Mutating a nanobody against a helical Fulvivirga protein

One glutamate sits amid the helices of this site, touched by three residues from the starting nanobody's CDR2 loop. It belongs to our target, the viral A-type inclusion protein from Fulvivirga, possibly represented here by a single domain. All structures and binding outcomes below come from computed models, not measurements.

Target sequence: MNHLIKFFTLSICLLAISCAGNKTQEEANSTEESELPKEEQIEKSLYDEVMAVHDEMMPKMESMMEIKGRLIEMSDSLREAGKATESSVYVSAVDKIEGADEAMMGWMRQFKPNMEGMSHQEKVDYLTTQKNKMDSVKVVMQVAISNGDSLLSN

Starting nanobody: QVQLVESGGGLVQAGGSLRLSCAASRRIFGFAPLAWFRQAPGKEREFVAKIGYSETFITYGDSVKGRFTISRDNAEYLVYLQMDSLKPEDTAVYYCAAERRRPSGGGFITEYYWGQGTQVTVSS

The predicted pose of the binder on its target:
Amino acid sequence: MNHLIKFFTLSICLLAISCAGNKTQEEANSTEESELPKEEQIEKSLYDEVMAVHDEMMPKMESMMEIKGRLIEMSDSLREAGKATESSVYVSAVDKIEGADEAMMGWMRQFKPNMEGMSHQEKVDYLTTQKNKMDSVKVVMQVAISNGDSLLSN
Amino acid sequence: QVQLVESGGGLVQAGGSLRLSCAASRRIFGFAPLAWFRQAPGKEREFVAKIGYSETFITYGDSVKGRFTISRDNAEYLVYLQMDSLKPEDTAVYYCAAERRRPSGGGFITEYYWGQGTQVTVSS
């Protein structure tokens, strides 16, 4: 039994009103209910922005692991050949990959997709912060991948 | 083929120290984060410690933090668990493990390759 098995299943935003009759009724009354549906639309839009970056970057986690494996093989081979200085460049590249991996995994551990107990403004602030964090994770991952690819092309 | 072989277990008095070793195949040693888990009789497996290749990314379980130290020797393909200030509650089979991720939907399933385990018994 593994106590550390973690699934990061991100739930769809709580903004949806998924009743077909309600949607038809809301359109008919759009002027009177524009502010209430508007707050939920804003929350959903921000949630979708956060998740769009996450979903764009998740497939690159596999690429990072492949690059890491190749970098480690180079590092080990150079060390075994007595070329410690050259090996250390590859170790540093592995460190960047491991840091990028932790940035994404760490973000997923702390993200609260249900935002339980938050007001509208609290959800807006939270999702804006989370978007900035995901944008930062994306940059860290892109830099680590580019650095690793560059070293492996030579 | 994945191979993880633990050694260094044994009987030790409370307050004592013990060092466990895990020999990993070259392929798994460089690819995956390596970890220690333990399982006491009648209990579920408990996370103990995890280490990445660069040694920058180390995690400990709350029950062992400050007493146990994970380290690795990349030249010898070994991972160590130094266990200090041992308590009878640390009595367990200790497993070396290698982390494996499989894509699943929009995320990952984390699985482990397991070693055979080594018994640690801490007498009071």
């Amino acid at each position: 039994m593994n106590h550390l098995i973690k699934f990061f299943t991100l739930s769809i935003c709580l903004l949806a009103i998924s009743c077909a009759g309600n949607k038809t009724q809301e359109e008919a009354n759009s002027t009177e209910e524009s502010e209430l549906p508007k707050e939920e639309q804003i929350e959903k839009s921000l949630y979708d922005e956060v998740m769009a970056v996450h979903d764009e970057m998740m497939p690159k986690m596999e690429s990072m692991m492949e690059i890491k494996g190749r970098l480690i093989e180079m590092s080990d081979s150079l060390r075994e050949a007595g070329k410690a200085t050259e090996s250390s460049v590859y170790v540093s590249a592995v460190d960047k990959i491991e840091g990028a991996d932790e940035a994404m995994m760490g973000w997923m551990r702390q993200f609260k997709p249900n935002m339980e107990g938050m007001s509208h403004q609290e959800k807006v602030d939270y999702l804006t912060t989370q978007k900035n964090k995901m944008d930062s994770v994306k940059v860290v991952m892109q830099v680590a991948i580019s650095n690793g690819d560059s070293l492996l092309s030579n | 083929q994945v191979q993880l072989v633990e050694s260094g277990g044994g009987l030790v008095q409370a307050g004592g120290s013990l060092r466990l070793s895990c020999a990993a195949s070259r392929r798994i040693f460089g690819f995956a984060p390596l970890a220690w888990f333990r399982q006491a009789p009648g209990k579920e497996r408990e996370f103990v410690a995890k280490i990445g290749y660069s040694e920058t990314f180390i995690t400990y379980g709350d029950s062992v933090k400050g007493r146990f130290t994970i380290s690795r020797d990349n030249a010898e393909y070994l991972v160590y668990l130094q266990m200090d200030s041992l308590k009878p509650e640390d009595t367990a089979v200790y497993y070396c493990a290698a982390e494996r991720r499989r894509p699943s939907g929009g995320g990952f399933i984390t699985e482990y390759y397991w070693g055979q385990g080594t018994q640690v018994t801490v007498s009071s």

Numbering runs sequentially along each chain, with no antibody scheme. The glutamate is Glu98, and the surrounding surface mixes acidic residues with methionines and other nonpolar side chains. Each variant is compared with the parent sequence, meaning the best design so far, and every mutation is in the nanobody.

1. What does F57Y do in CDR2, where Phe57 rests against the target's Glu98 and Gly99? Predicted binding is stronger, and this variant becomes the parent sequence. Tyr57 keeps both contacts and also reaches Asp95. A ring with a polar tip probably suits this acidic surface.

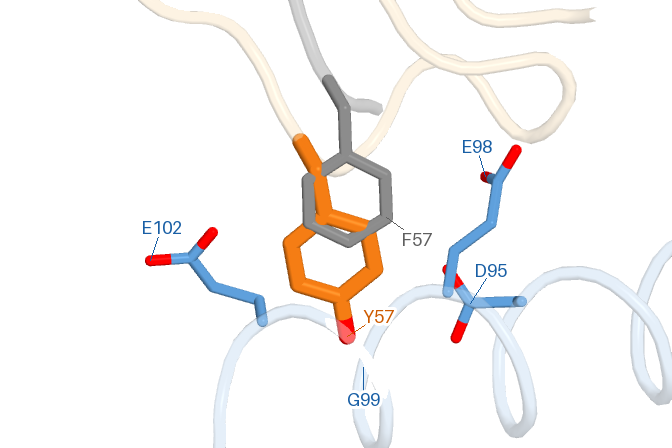
F57Y near Asp95, Glu98, Gly99 and Glu102, with the old side chain gray, the new one orange and target residues blue. In every panel, a dashed line is a polar contact in that particular model; a bond that most other predictions lack is treated as absent in the text.

2. How does R101Y fare in CDR3, where Arg101 forms a salt bridge with the target's Asp101 and leans on Met105? It scores below the parent. The pose shifts, and tyrosine touches Met65, Asp101 and Met105, but this packing apparently cannot replace the charge pair.

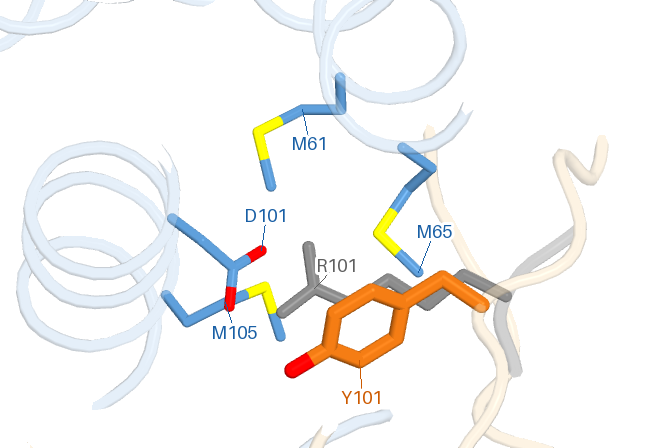
R101Y near the target's Met61, Met65, Asp101 and Met105.

3. What about I109E, at a CDR3 isoleucine that only grazes the target's Phe8 and Thr9? Predicted binding is essentially unchanged, so the parent stays. The glutamate finds no lasting partner, suggesting that this position contributes little.

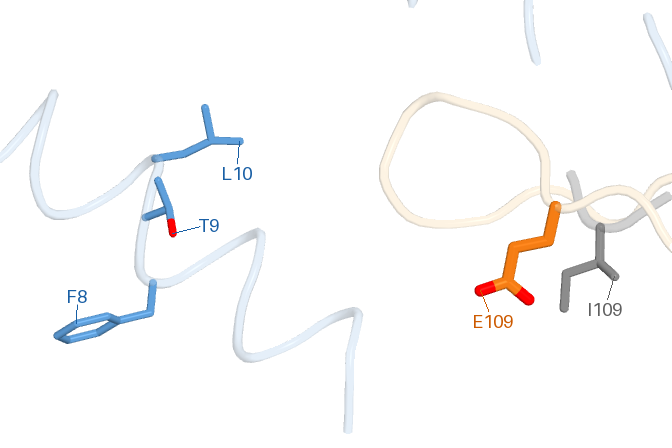
I109E near the target's Phe8, Thr9 and Leu10.

4. What happens with S54R/T56S in CDR2? Ser54 hydrogen-bonds to the target's Asp95 and Glu98, and Thr56 to Asp95. The variant is expected to be a much weaker binder, and it has no reliably modelled pose. Arginine complements the acids in charge but may be too bulky here, although the two mutations cannot be separated.

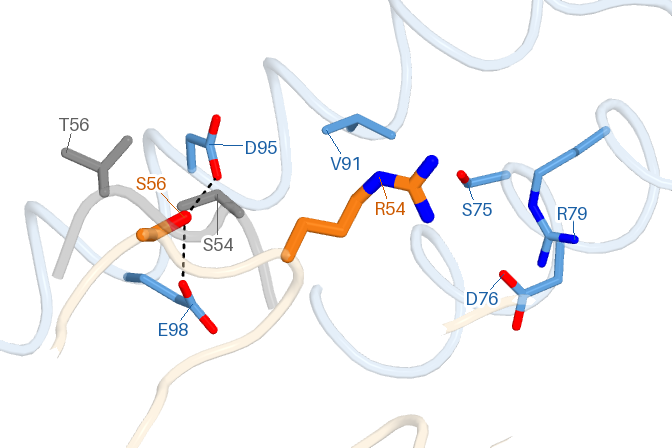
S54R/T56S with nearby target residues, including Val91, Asp95 and Glu98.

5. Where does Y57S/Y113N lead? Tyr57 covers the target's Asp95, Glu98 and Gly99, while Tyr113 in CDR3 touches Leu4. The pair is expected to reduce affinity. Ser57 hydrogen-bonds to Glu98, and Asn113 just brushes Asn2. The pose shifts, bringing the nanobody's Phe31 against Gly69 but breaking hydrogen bonds from Ser54 to Glu98 and from the framework to Arg79 and Glu80. Losing either ring could be responsible.

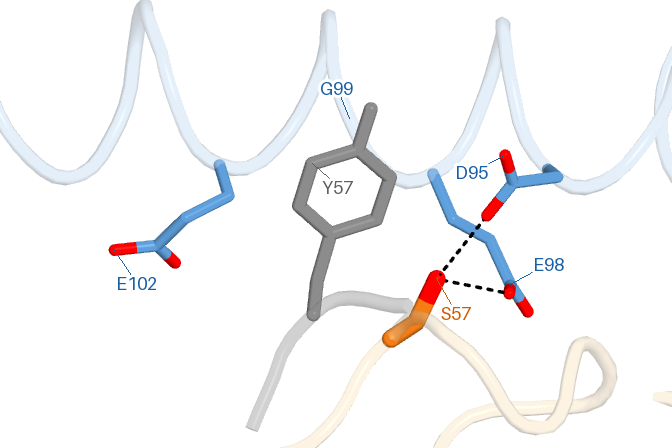
Y57S near the target's Asp95, Glu98, Gly99 and Glu102.

6. What comes of R101I/F108L in CDR3, replacing the arginine paired with the target's Asp101 and the phenylalanine lying on Met58 and Met61? The variant is inferior by the score. In a shifted pose, Leu108 keeps both methionine contacts and the nanobody's Pro103 meets Glu62, but Ile101 only skims Met65. The missing salt bridge is a plausible cause, as with R101Y.

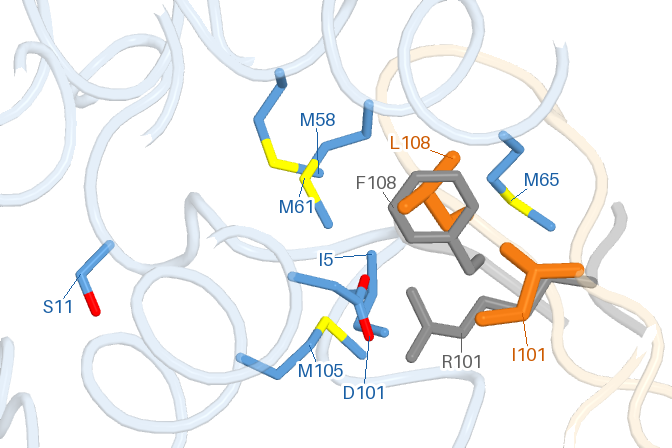
R101I/F108L near the target's Met58, Met61, Met65, Asp101 and Met105.

7. How do the charges of Y53R/S54E play out in CDR2? Tyr53 lies against the target's Ile72 and Val94 and hydrogen-bonds to Asp76 and, through the backbone, Glu98; Ser54 bonds to Asp95 and Glu98. Predicted binding is far weaker. Arg53 forms a salt bridge with Asp95, but Glu54 puts a like charge beside that same residue. The nanobody shifts, gaining contacts with Glu102 and Arg109 while losing its bonds to Arg79 and Glu80. Repulsion and lost ring packing may both contribute.

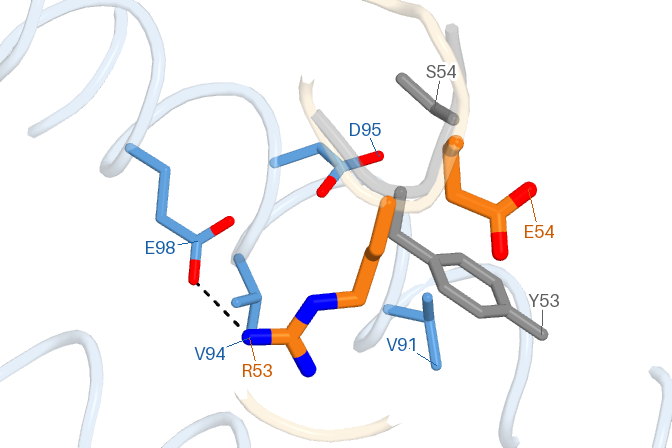
Y53R/S54E near the target's Val91, Val94, Asp95 and Glu98, with the old binder laid onto the new pose.

8. What does S54H alone do to the serine's hydrogen bonds with the target's Asp95 and Glu98? It is expected to reduce affinity sharply, and the model settles on no dependable arrangement. Every replacement tried here is larger than serine, which suggests a tight space suited to a small hydroxyl group.

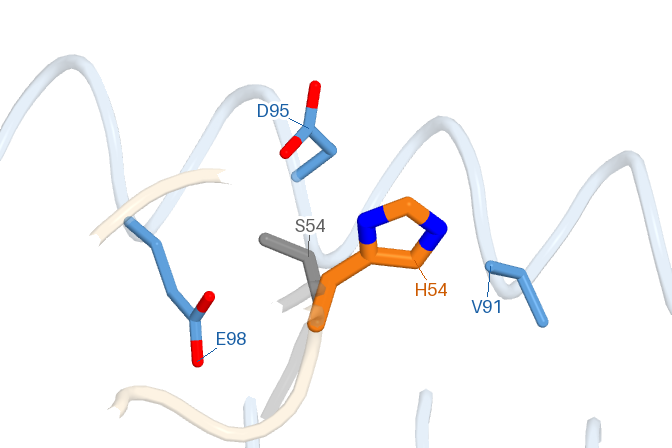
S54H near the target's Val91, Asp95 and Glu98.

9. And Y53V, at the tyrosine spanning the target's Ile72, Val94 and Asp76? It scores far below the parent, with no trustworthy pose. Valine is nonpolar, but it probably lacks the reach to fill this space and has no hydroxyl to offer Asp76.

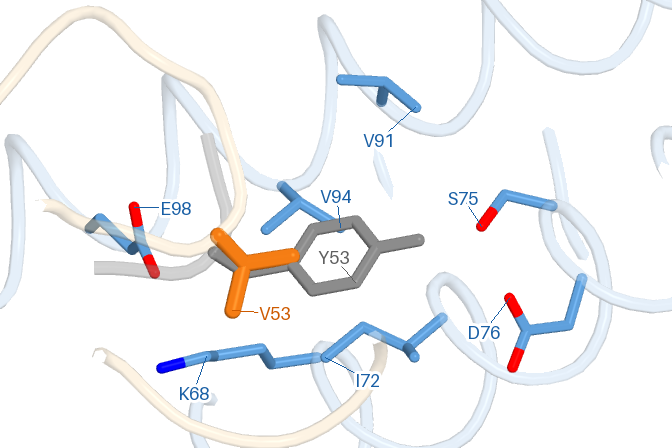
Y53V with nearby target residues, including Ile72, Asp76, Val94 and Glu98.

10. What is the effect of G30A/G105M? Gly30 in CDR1 lightly touches the target's Ile72, and Gly105 in CDR3 is just as marginal at Cys13. The variant scores level with the parent and is not kept. Ala30 grazes Gly69 and Ile72, while Met105 of the nanobody makes no consistent contact, so the added bulk seems to go unused.

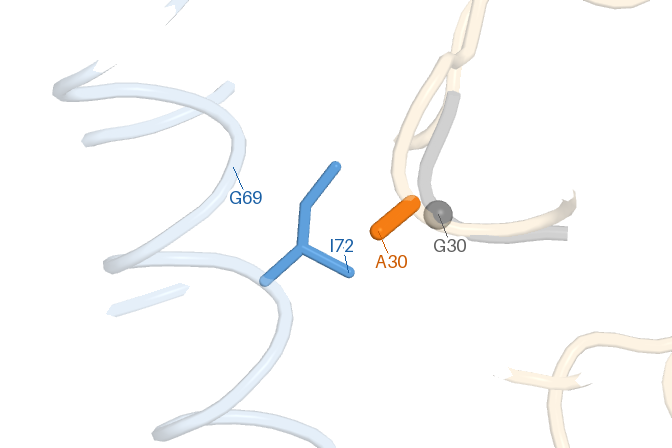
G30A near the target's Gly69 and Ile72.

11. How does A32F fare in CDR1, where Ala32 makes a backbone hydrogen bond with the target's Lys68? Expected affinity is about the same, and the parent stands. Phe32 has no stable target contact, while the nanobody's Trp114 gains a backbone bond with His3. The loss and gain may offset each other.

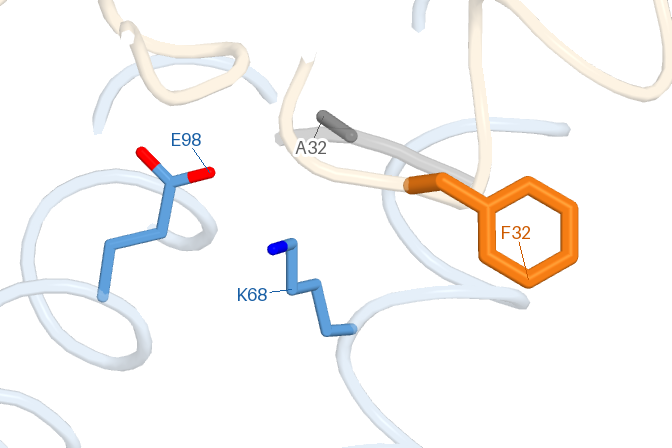
A32F near the target's Lys68 and Glu98.

12. What follows from Y53D, again replacing the ring that sits on the target's Ile72 and Val94 and bonds to Asp76? Predicted binding is much weaker, and the nanobody cannot be placed with confidence. Aspartate likely gives up the nonpolar packing while bringing negative charge close to Asp76 and Glu98.

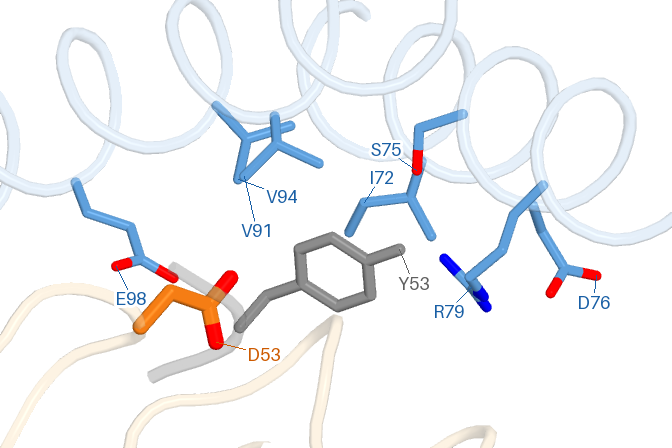
Y53D with nearby target residues, including Ile72, Asp76, Val94 and Glu98.

13. What does F108I do by itself at the CDR3 contact with the target's Met58 and Met61? The score is comparable, so the parent remains. Ile108 retains only Met61 in a shifted pose. An aromatic ring appears optional here, which hints that position 101 mattered more in variant 6.

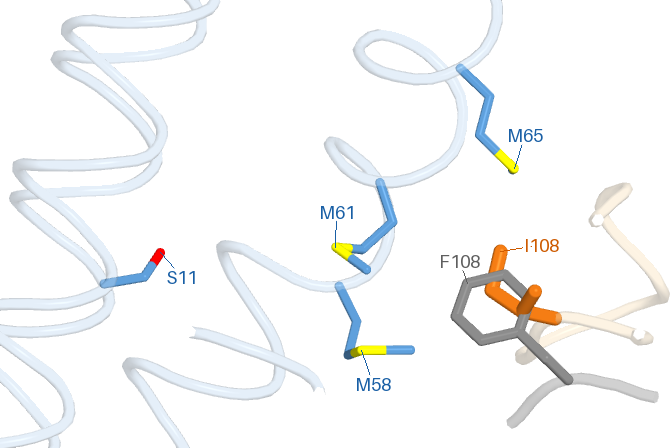
F108I near the target's Met58, Met61 and Met65.

14. What about Y53I/R101L, replacing both the tyrosine at the target's Ile72, Val94 and Asp76 and the arginine at Asp101? Predicted binding is roughly unchanged, and the pair is not carried forward. The pose, however, is different: Ile53 meets the target's Met65, Glu98 and Asp101, and Leu101 its Met105, Met108 and Arg109. This alternative packing may compensate, so the result says little about tolerance in the original pose.

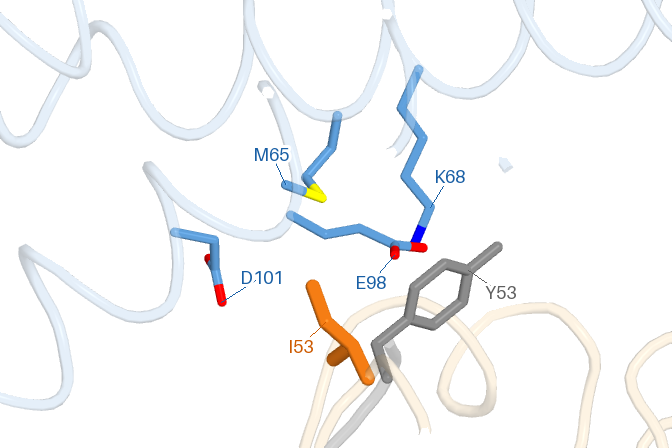
Y53I near the target's Met65, Lys68, Glu98 and Asp101, with the old binder laid onto the new pose.

15. How does G106R turn out, at a CDR3 glycine in faint contact with the target's Met58? It is expected to enhance affinity and joins the parent sequence. Arg106 lies along Ile17, Met51 and His54, makes a backbone hydrogen bond with His54 and forms a salt bridge with Asp55. The nanobody's Phe31 also meets Gly69. Arginine probably fits because its long stem covers nonpolar surface while its tip pairs with an acid.

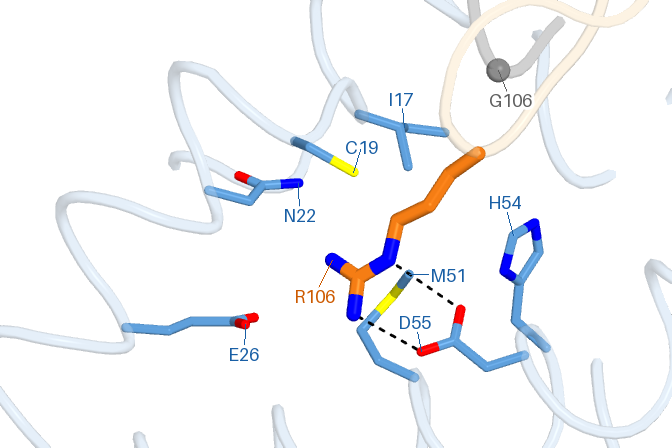
G106R with nearby target residues, including Ile17, Met51, His54 and Asp55.

16. What does G52T/R100S bring? Gly52 in CDR2 scarcely reaches the target's Glu98, and Arg100 in CDR3 has no regular partner. The variant is superior by the score and becomes the parent. Thr52 presses against Glu98 and hydrogen-bonds to it, while Ser100 remains out of steady contact. As the pose shifts, Tyr57 bonds to the Asp95 backbone and touches Glu102, and framework Ala75 meets Arg79. Thr52 is the likelier contributor, though neither mutation is tested alone.

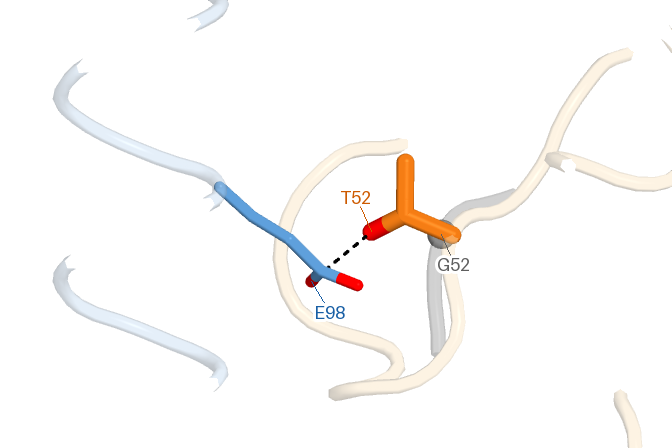
G52T beside the target's Glu98.

The best design overall carries G52T/F57Y/R100S/G106R. It is expected to be a far stronger binder than the starting nanobody, and its interface is modelled with confidence.

Final nanobody: QVQLVESGGGLVQAGGSLRLSCAASRRIFGFAPLAWFRQAPGKEREFVAKITYSETYITYGDSVKGRFTISRDNAEYLVYLQMDSLKPEDTAVYYCAAESRRPSGRGFITEYYWGQGTQVTVSS

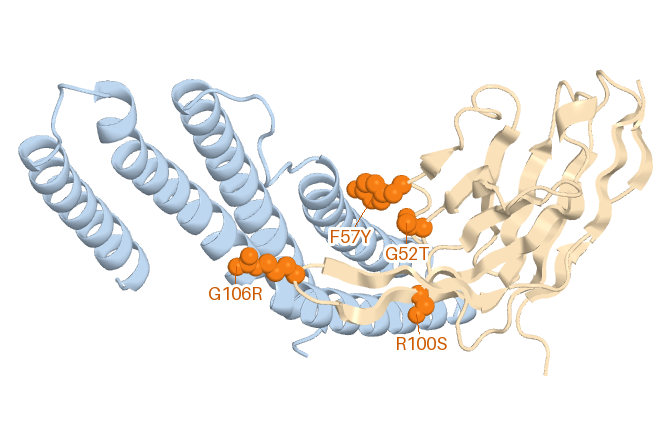
The final complex, with the target pale blue, the nanobody pale orange and side chains that differ from the start as orange spheres.

So what does this target want? The predictions favor a CDR2 rich in hydroxyl groups: small Thr52, Ser54 and Thr56 bonding to the target's Asp95 and Glu98, Tyr57 lying across the same patch, and Tyr53 joining Ile72 and Val94 to Asp76. In CDR3, they favor arginines at 101 and 106, paired with the target's Asp101 and Asp55, and a nonpolar residue at 108 against the methionines. CDR1 adds Arg26 opposite Glu80 and Phe31 on Gly69, though neither is varied here.

In this pose, the models argue against enlarging Ser54, shrinking or charging Tyr53, and giving up the Arg101 salt bridge. The substitutions tried at nanobody positions 30, 32, 105 and 109 offer no predicted gain.